The target is the RNA-binding protein KhpA from the Microgenomates group, or possibly one domain of it.

Target sequence: MKNLLEFILIHLVNFPDDVGVEETVGDREDVYTISVNAADIGRIIGKAGNTIQSIRSIAKVRAMKEHRLIRILVKEPEVSEQSLETSLE

Starting minibinder sequence: QSRAEAFEKLVEKLMKRGLSPSAAYFVINLLTYDDPDFDFSDFSDEEIEELVEAARELAERIQ

Folding the sequences together gives this model.
């Protein structure tokens, strides 16, 4: 699965060296988190989200053939790493 | 039953939904990437539709 996603992404982006896919093994599903150069986010999302939906569709069909449950996430650059989560108390 | 026969049936189903032969081979090559034992049989109509839509979108973008 990871290699499939990387193969698709390196053909879509302008900065293929910045492509990463991280697998996170879960209890019921495996999560694949896509990382790309910030300049390439729009290319992998596509108009109205059509490109990322197409990537998810291919991955879903393959996962069904492998009898697996998966989820695909796109890591937003500088979105969730904000220090706001460090405000405890 | 054979892997080659199942492959050709999948190509035919994709082309019946409007894919060119090259787009059909493209999406199948994606599905089977890094999996030499991939099973080409037993696709639902909904799975075929999803592959057709994905192939149309990705073939334009990878050009």
């Amino acid at each position: 699965m990871k290699n499939l996603l990387e193969f698709i992404l390196i053909h879509l982006v302008n900065f293929p060296d910045d492509v990463g896919v991280e697998e996170t093994v879960g209890d019921r599903e495996d999560v694949y988190t896509i990382s790309v150069n910030a300049a390439d986010i729009g290319r992998i999302i596509g108009k109205a989200g059509n490109t990322i939906q197409s990537i998810r569709s291919i991955a879903k069909v393959r996962a069904m053939k492998e009898h697996r449950l998966i989820r695909i996430l796109v890591k937003e650059p500088e979105v969730s790493e904000q220090s706001l989560e460090t405000s405890l108390e | 039953q054979s892997r080659a026969e199942a492959f050709e049936k999948l190509v035919e189903k994709l082309m019946k939904r409007g894919l060119s032969p090259s787009a059909a081979y493209f999406v199948i090559n994606l599905l089977t990437y890094d999996d030499p034992d991939f099973d080409f049989s037993d696709f639902s109509d909904e799975e075929i539709e999803e592959l057709v839509e994905a192939a149309r979108e990705l073939a334009e973008r990878i050009q």

Binding has not been measured, and every structure and outcome described here is a computational prediction.

## Design 1: positions 27 and 30

Consider the binder substitutions V to Y at position 27 and L to K at position 30, which together greatly worsen predicted binding. In the starting design, both residues lie in helix 2, where V27 rests on target I58 and L30 on target F7, I8 and I58. The variant cannot be placed reliably on the target. A charge or extra bulk may suit this nonpolar patch poorly, and the starting sequence remains the working design.

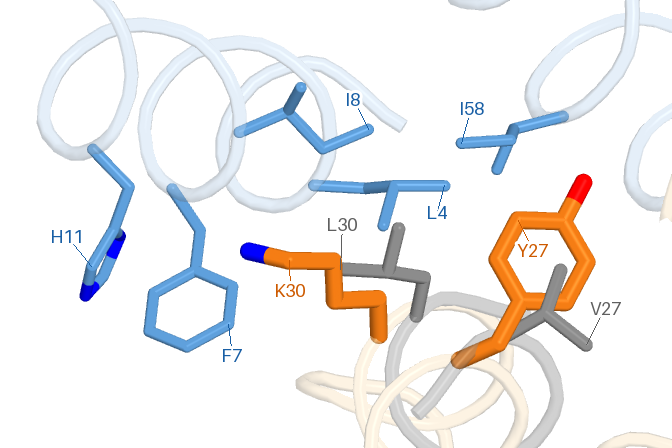
V to Y at position 27 and L to K at position 30, with old side chains in gray, new ones in orange, and target L4, F7, I8, H11 and I58 in blue. Only one of the repeated predictions is pictured each time, with dashes for its possible hydrogen bonds; the text follows the consensus of the predictions, so the two can differ.

## Design 2: position 62

The substitution I to M at position 62 is a predicted improvement on the working design. Near the end of helix 3, isoleucine contacts target H11 and L12, whereas methionine also reaches F7 and I8. The longer, flexible side chain plausibly covers this surface more fully. Binder D39 also gains a backbone hydrogen bond with target K65, and M62 is carried forward.

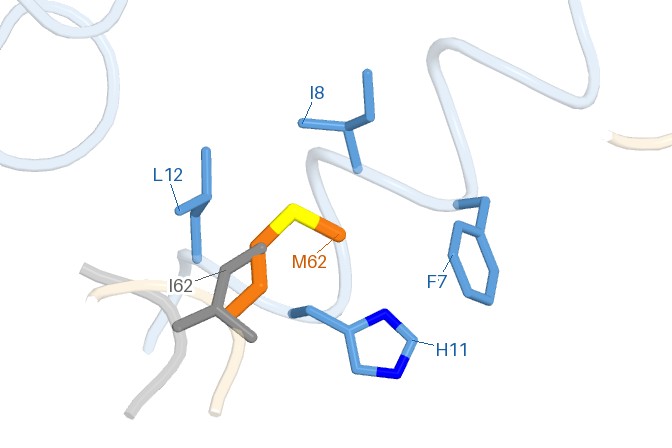
I to M at position 62, beside target F7, I8, H11 and L12.

## Design 3: position 58

As modelled, L to M at position 58 is a loss for binding. This helix 3 residue keeps its contacts with target L12 and S54 and adds I55, while a backbone hydrogen bond with target K65 passes from binder D39 to D42. The contacts do not clearly explain the decline, and L58 is retained.

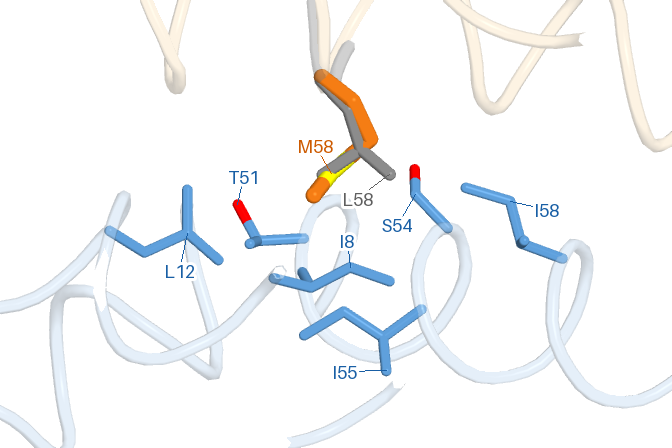
L to M at position 58, with target residues including L12, S54 and I55.

## Design 4: positions 35 and 51

In silico, with D to E at position 35 and L to F at position 51, affinity declines relative to the working design. In the binder's loop, E35 gains a salt bridge with target R62 but, like the aspartate, lies near negatively charged target E66. In helix 3, F51 meets target V61 as leucine does. Binder L31, D39 and E47 each lose an interaction, which may outweigh the new salt bridge. Neither substitution is kept.

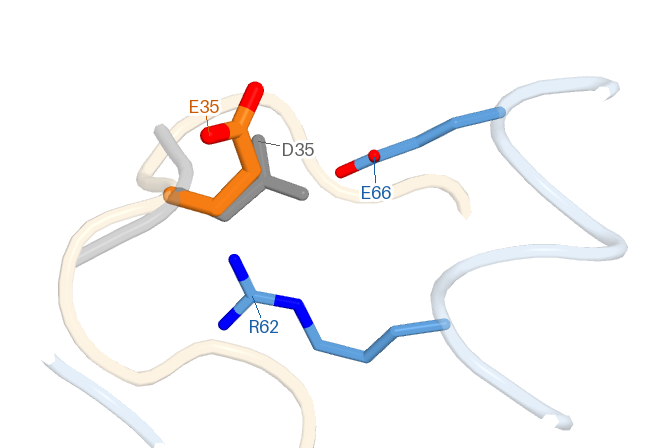
D to E at position 35, near target R62 and E66.

## Design 5: positions 30 and 58

Against the target, L to I at position 30 with L to K at position 58 makes for a much weaker predicted binder. Residue 30 trades target F7 for I58 while keeping I8. Unlike leucine, which lies against target L12 and S54, K58 finds no stable partner. Several hydrogen bonds from the binder's loop also disappear. Lysine is probably ill suited to this partly nonpolar site, and the pair is dropped.

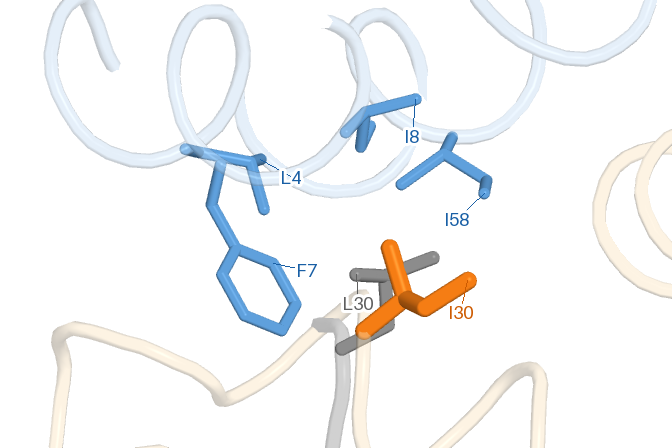
L to I at position 30, facing target L4, F7, I8 and I58.

## Design 6: positions 30 and 38

Consider next L to F at position 30 and F to V at position 38, which are predicted to worsen binding sharply. F30 keeps target F7 and I8 and adds I58, and loop residue 38 still touches target K65, although the polar contacts around that lysine rearrange. Crowding at position 30 or loss of the ring at position 38 could be responsible. The working design is unchanged.

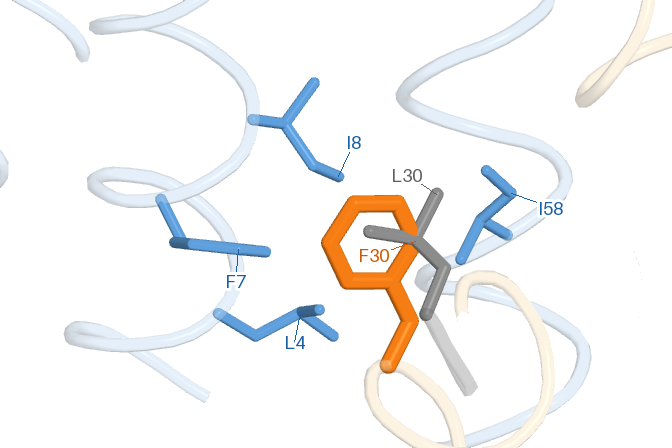
L to F at position 30, among target L4, F7, I8 and I58.

## Design 7: position 61

The substitution R to K at position 61 brings essentially no predicted change from the working design. In helix 3, lysine preserves the positive charge and the contact with target T51 but loses arginine's hydrogen bond to it. Binder E57 gains a hydrogen bond to the backbone of the same threonine, perhaps compensating. R61 stays.

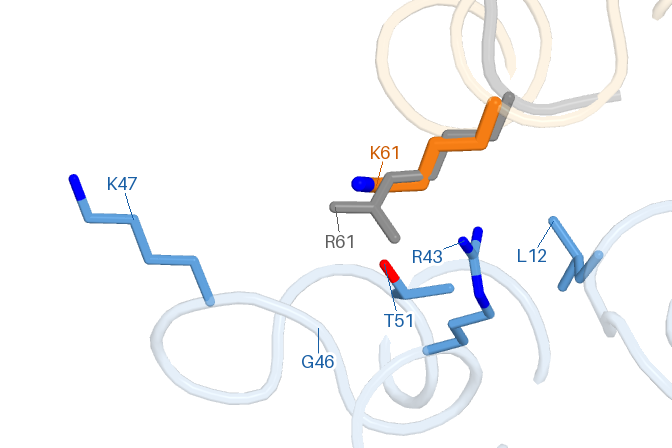
R to K at position 61, with target residues including L12, R43 and T51.

## Design 8: positions 31 and 62

By prediction, L to A at position 31 with M to P at position 62 is a large loss for binding. In helix 2, A31 keeps the backbone hydrogen bond with target R62 but rests on I58 instead of V61 and R62. P62 loses methionine's hold on target F7, I8, H11 and L12. Both substitutions remove nonpolar surface, and proline may also disturb the end of helix 3. Neither is adopted.

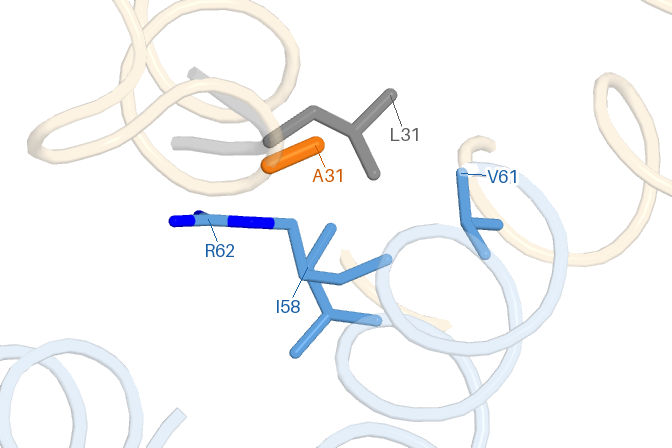
L to A at position 31, beside target I58, V61 and R62.

## Design 9: positions 33 and 51

With Y to L at position 33 and L to N at position 51, computed affinity falls far below that of the working design. Loop residue 33 loses target N3 but keeps L4, F7 and its backbone hydrogen bond with R62. N51 only grazes target I58 and V61, whereas leucine sits against V61. A polar amide seems a poor match for that surface, although its effect is not isolated. Both substitutions are discarded.

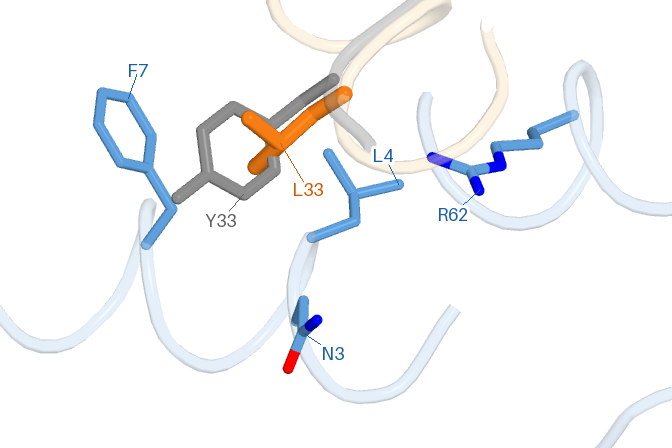
Y to L at position 33, near target N3, L4, F7 and R62.

## Design 10: position 30

On its own, L to I at position 30 makes for a binder of about the same predicted strength. Isoleucine keeps target F7 and I8 and adds I58, which binder V27 now also touches. L30 is retained, but this tolerance suggests that the loss in design 5 stems from K58, alone or in combination.

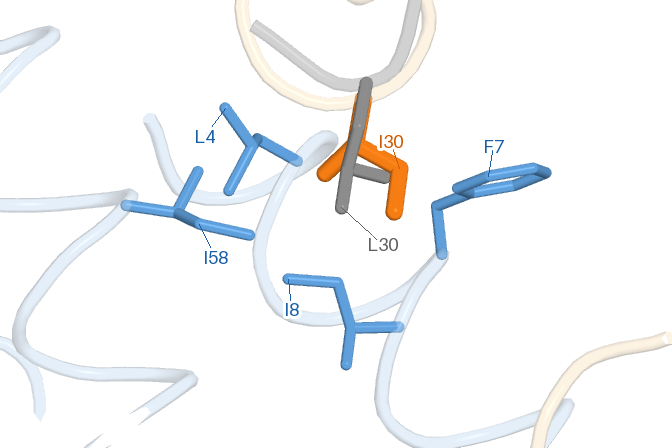
L to I at position 30, with target L4, F7, I8 and I58.

## Design 11: positions 33 and 47

Consider Y to E at position 33 and E to M at position 47, which together leave predicted binding much as it is. E33 keeps only target F7, giving up N3, L4 and the backbone hydrogen bond with R62. In helix 3, M47 adds target K65 to the existing V61 and M64 contacts. Binder D34 also finds new partners, including a salt bridge with target R62, so gains may offset losses. The pair is not carried forward.

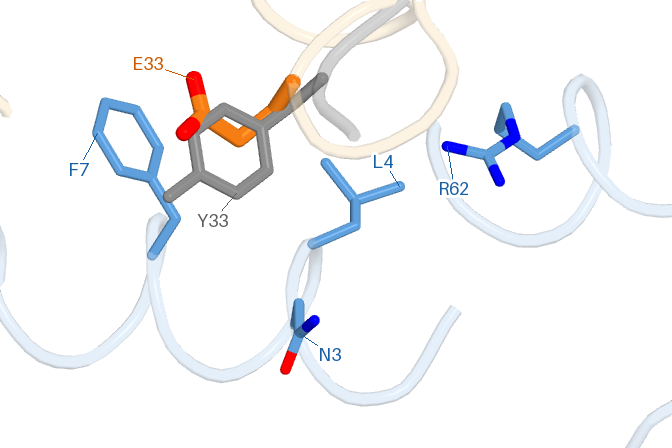
Y to E at position 33, beside target N3, L4, F7 and R62.

## Design 12: positions 32 and 53

The pairing of T to S at position 32 and E to K at position 53 is a predicted improvement on the working design. Before and after, residue 32 in helix 2 only brushes target R62, as residue 53 in helix 3 does target S54. Binder E50 even loses its salt bridge with target K60. The contacts do not account for the gain, and both substitutions enter the working design.

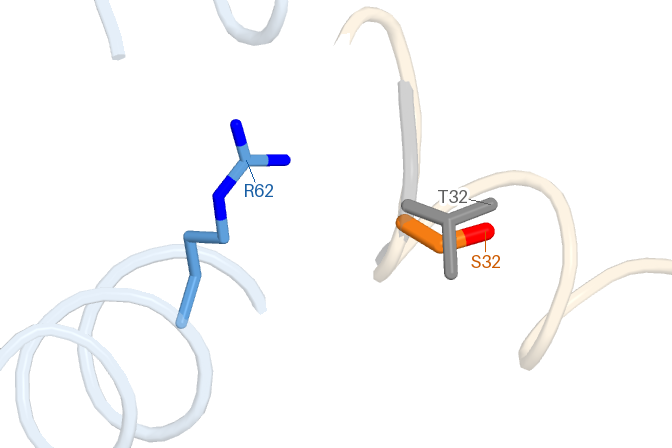
T to S at position 32, near target R62.

## Design 13: position 9

As modelled, K to E at position 9 is of little consequence for binding. Neither side chain at this helix 1 position makes lasting contact with the target, which probably explains why charge reversal is tolerated. The working design stands.

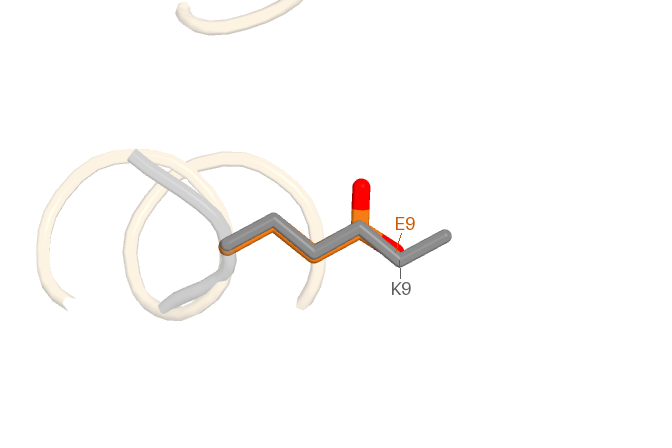
K to E at position 9, with no target residue near enough to show.

## Design 14: positions 50 and 61

In silico, the variant with E to Y at position 50 and R to N at position 61 has an affinity on par with the working design. In helix 3, E50 touches and hydrogen bonds to target S57, whereas Y50 lies across S57, K60 and V61. N61 loses the hydrogen bond to target T51 and makes only marginal contact. The two effects may cancel, and neither substitution is kept.

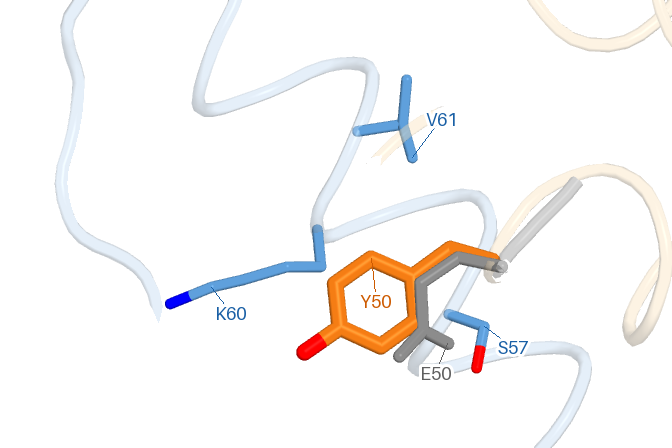
E to Y at position 50, facing target S57, K60 and V61.

## Design 15: positions 9 and 50

Against the target, K to E at position 9 with E to L at position 50 makes for a better predicted binder. Residue 9 remains out of contact. L50 exchanges the hydrogen bond to target S57 for broader packing across S57, K60 and V61. Binder E46 gains a salt bridge with target K60, and binder L31 reaches target I58. Since E9 alone is neutral, leucine probably supplies the gain by matching the valine and the hydrocarbon stem of the lysine. Both substitutions are carried forward.

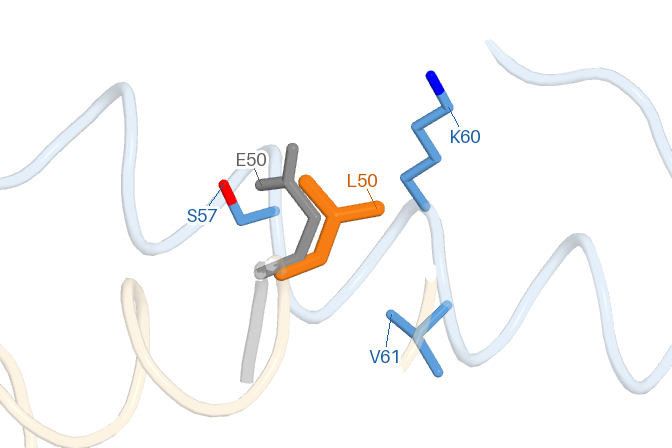
E to L at position 50, facing target S57, K60 and V61.

## Design 16: positions 30 and 32

Consider L to P at position 30 and S to D at position 32, which are expected to weaken binding greatly. P30 keeps target F7 and I8 but loses L4 and I58, and D32 loses serine's faint contact with target R62. Between them, binder L31 gives up target V61 and its backbone hydrogen bond with R62. Proline, which lacks a backbone amide hydrogen, may distort helix 2. The pair is rejected.

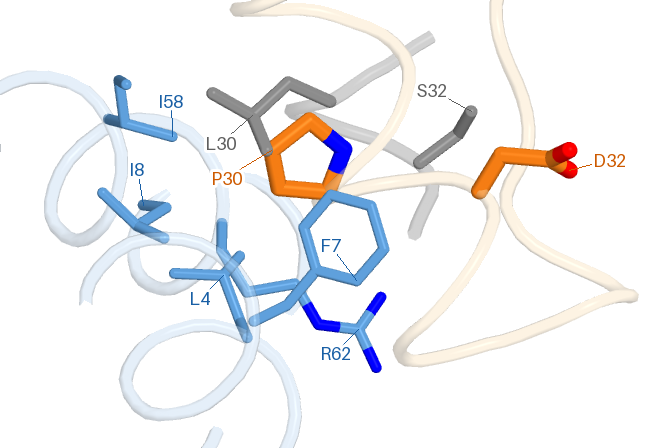
L to P at position 30 and S to D at position 32, with target L4, F7, I8, I58 and R62.

## Design 17: positions 38 and 42

The combination of F to Y at position 38 and D to Q at position 42 is a predicted regression from the working design. In the loop, F38 contacts target R62 and K65, whereas Y38 keeps only K65. Residue 42 merely skims that lysine in either form. The added hydroxyl may displace the ring, though the glutamine could also contribute. Neither is retained.

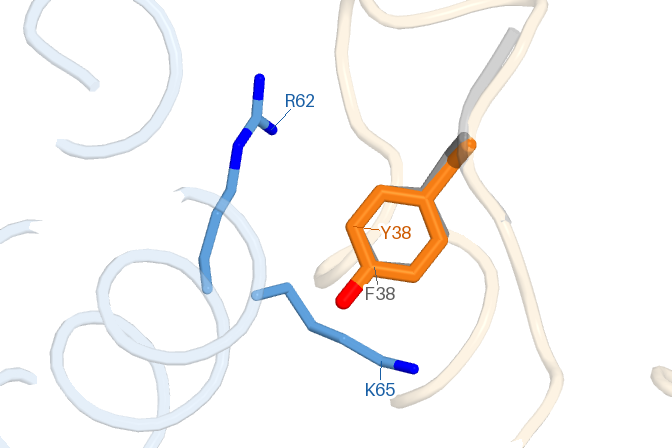
F to Y at position 38, beside target R62 and K65.

## The final design and the target's preferences

The best overall is design 15, which is predicted to bind far better than the starting design. It carries K to E at position 9, T to S at position 32, E to L at position 50, E to K at position 53 and I to M at position 62.

Final sequence: QSRAEAFEELVEKLMKRGLSPSAAYFVINLLSYDDPDFDFSDFSDEEIELLVKAARELAERMQ

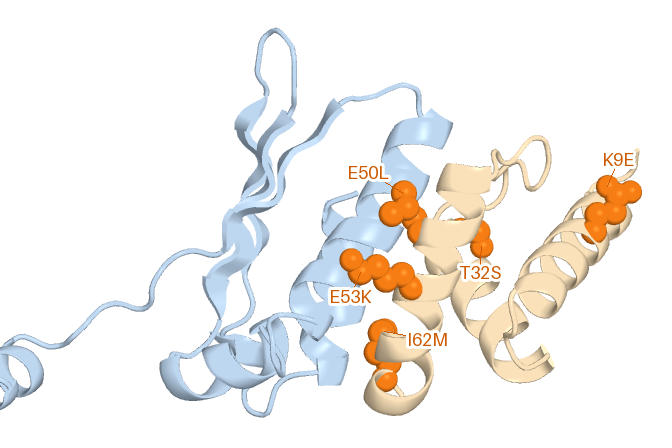
The final complex, with the target in pale blue, the binder in pale orange and the side chains that differ from the start as orange spheres.

The predictions favor a binder that covers the target's nonpolar helical surface, around L4, F7, I8, L12, I58 and V61, with well-fitted hydrophobic side chains. On the binder, this means leucine or isoleucine at position 30, methionine at 62, and leucine at 50 and 58. Paired substitutions also support leucine at 31 and 51 and phenylalanine at 38, with less certainty.

Polar contacts complete the modelled interface. The binder's loop hydrogen bonds with target N3, R62 and K65, binder E46 pairs with target K60, and binder E57 and R61 hydrogen bond to target T51. Binder position 61 also accepts lysine, position 9 accepts either charge, and S32 with K53 is favored for reasons that remain unclear.

The predictions disfavor designs that put lysine at 30 or 58, asparagine at 51, proline at 30 or 62, or smaller side chains at 31 and 38, although each of these appears only alongside another substitution. Added contact is not sufficient in itself, since methionine reaches more of the target at both 58 and 62 but improves predicted binding only at 62.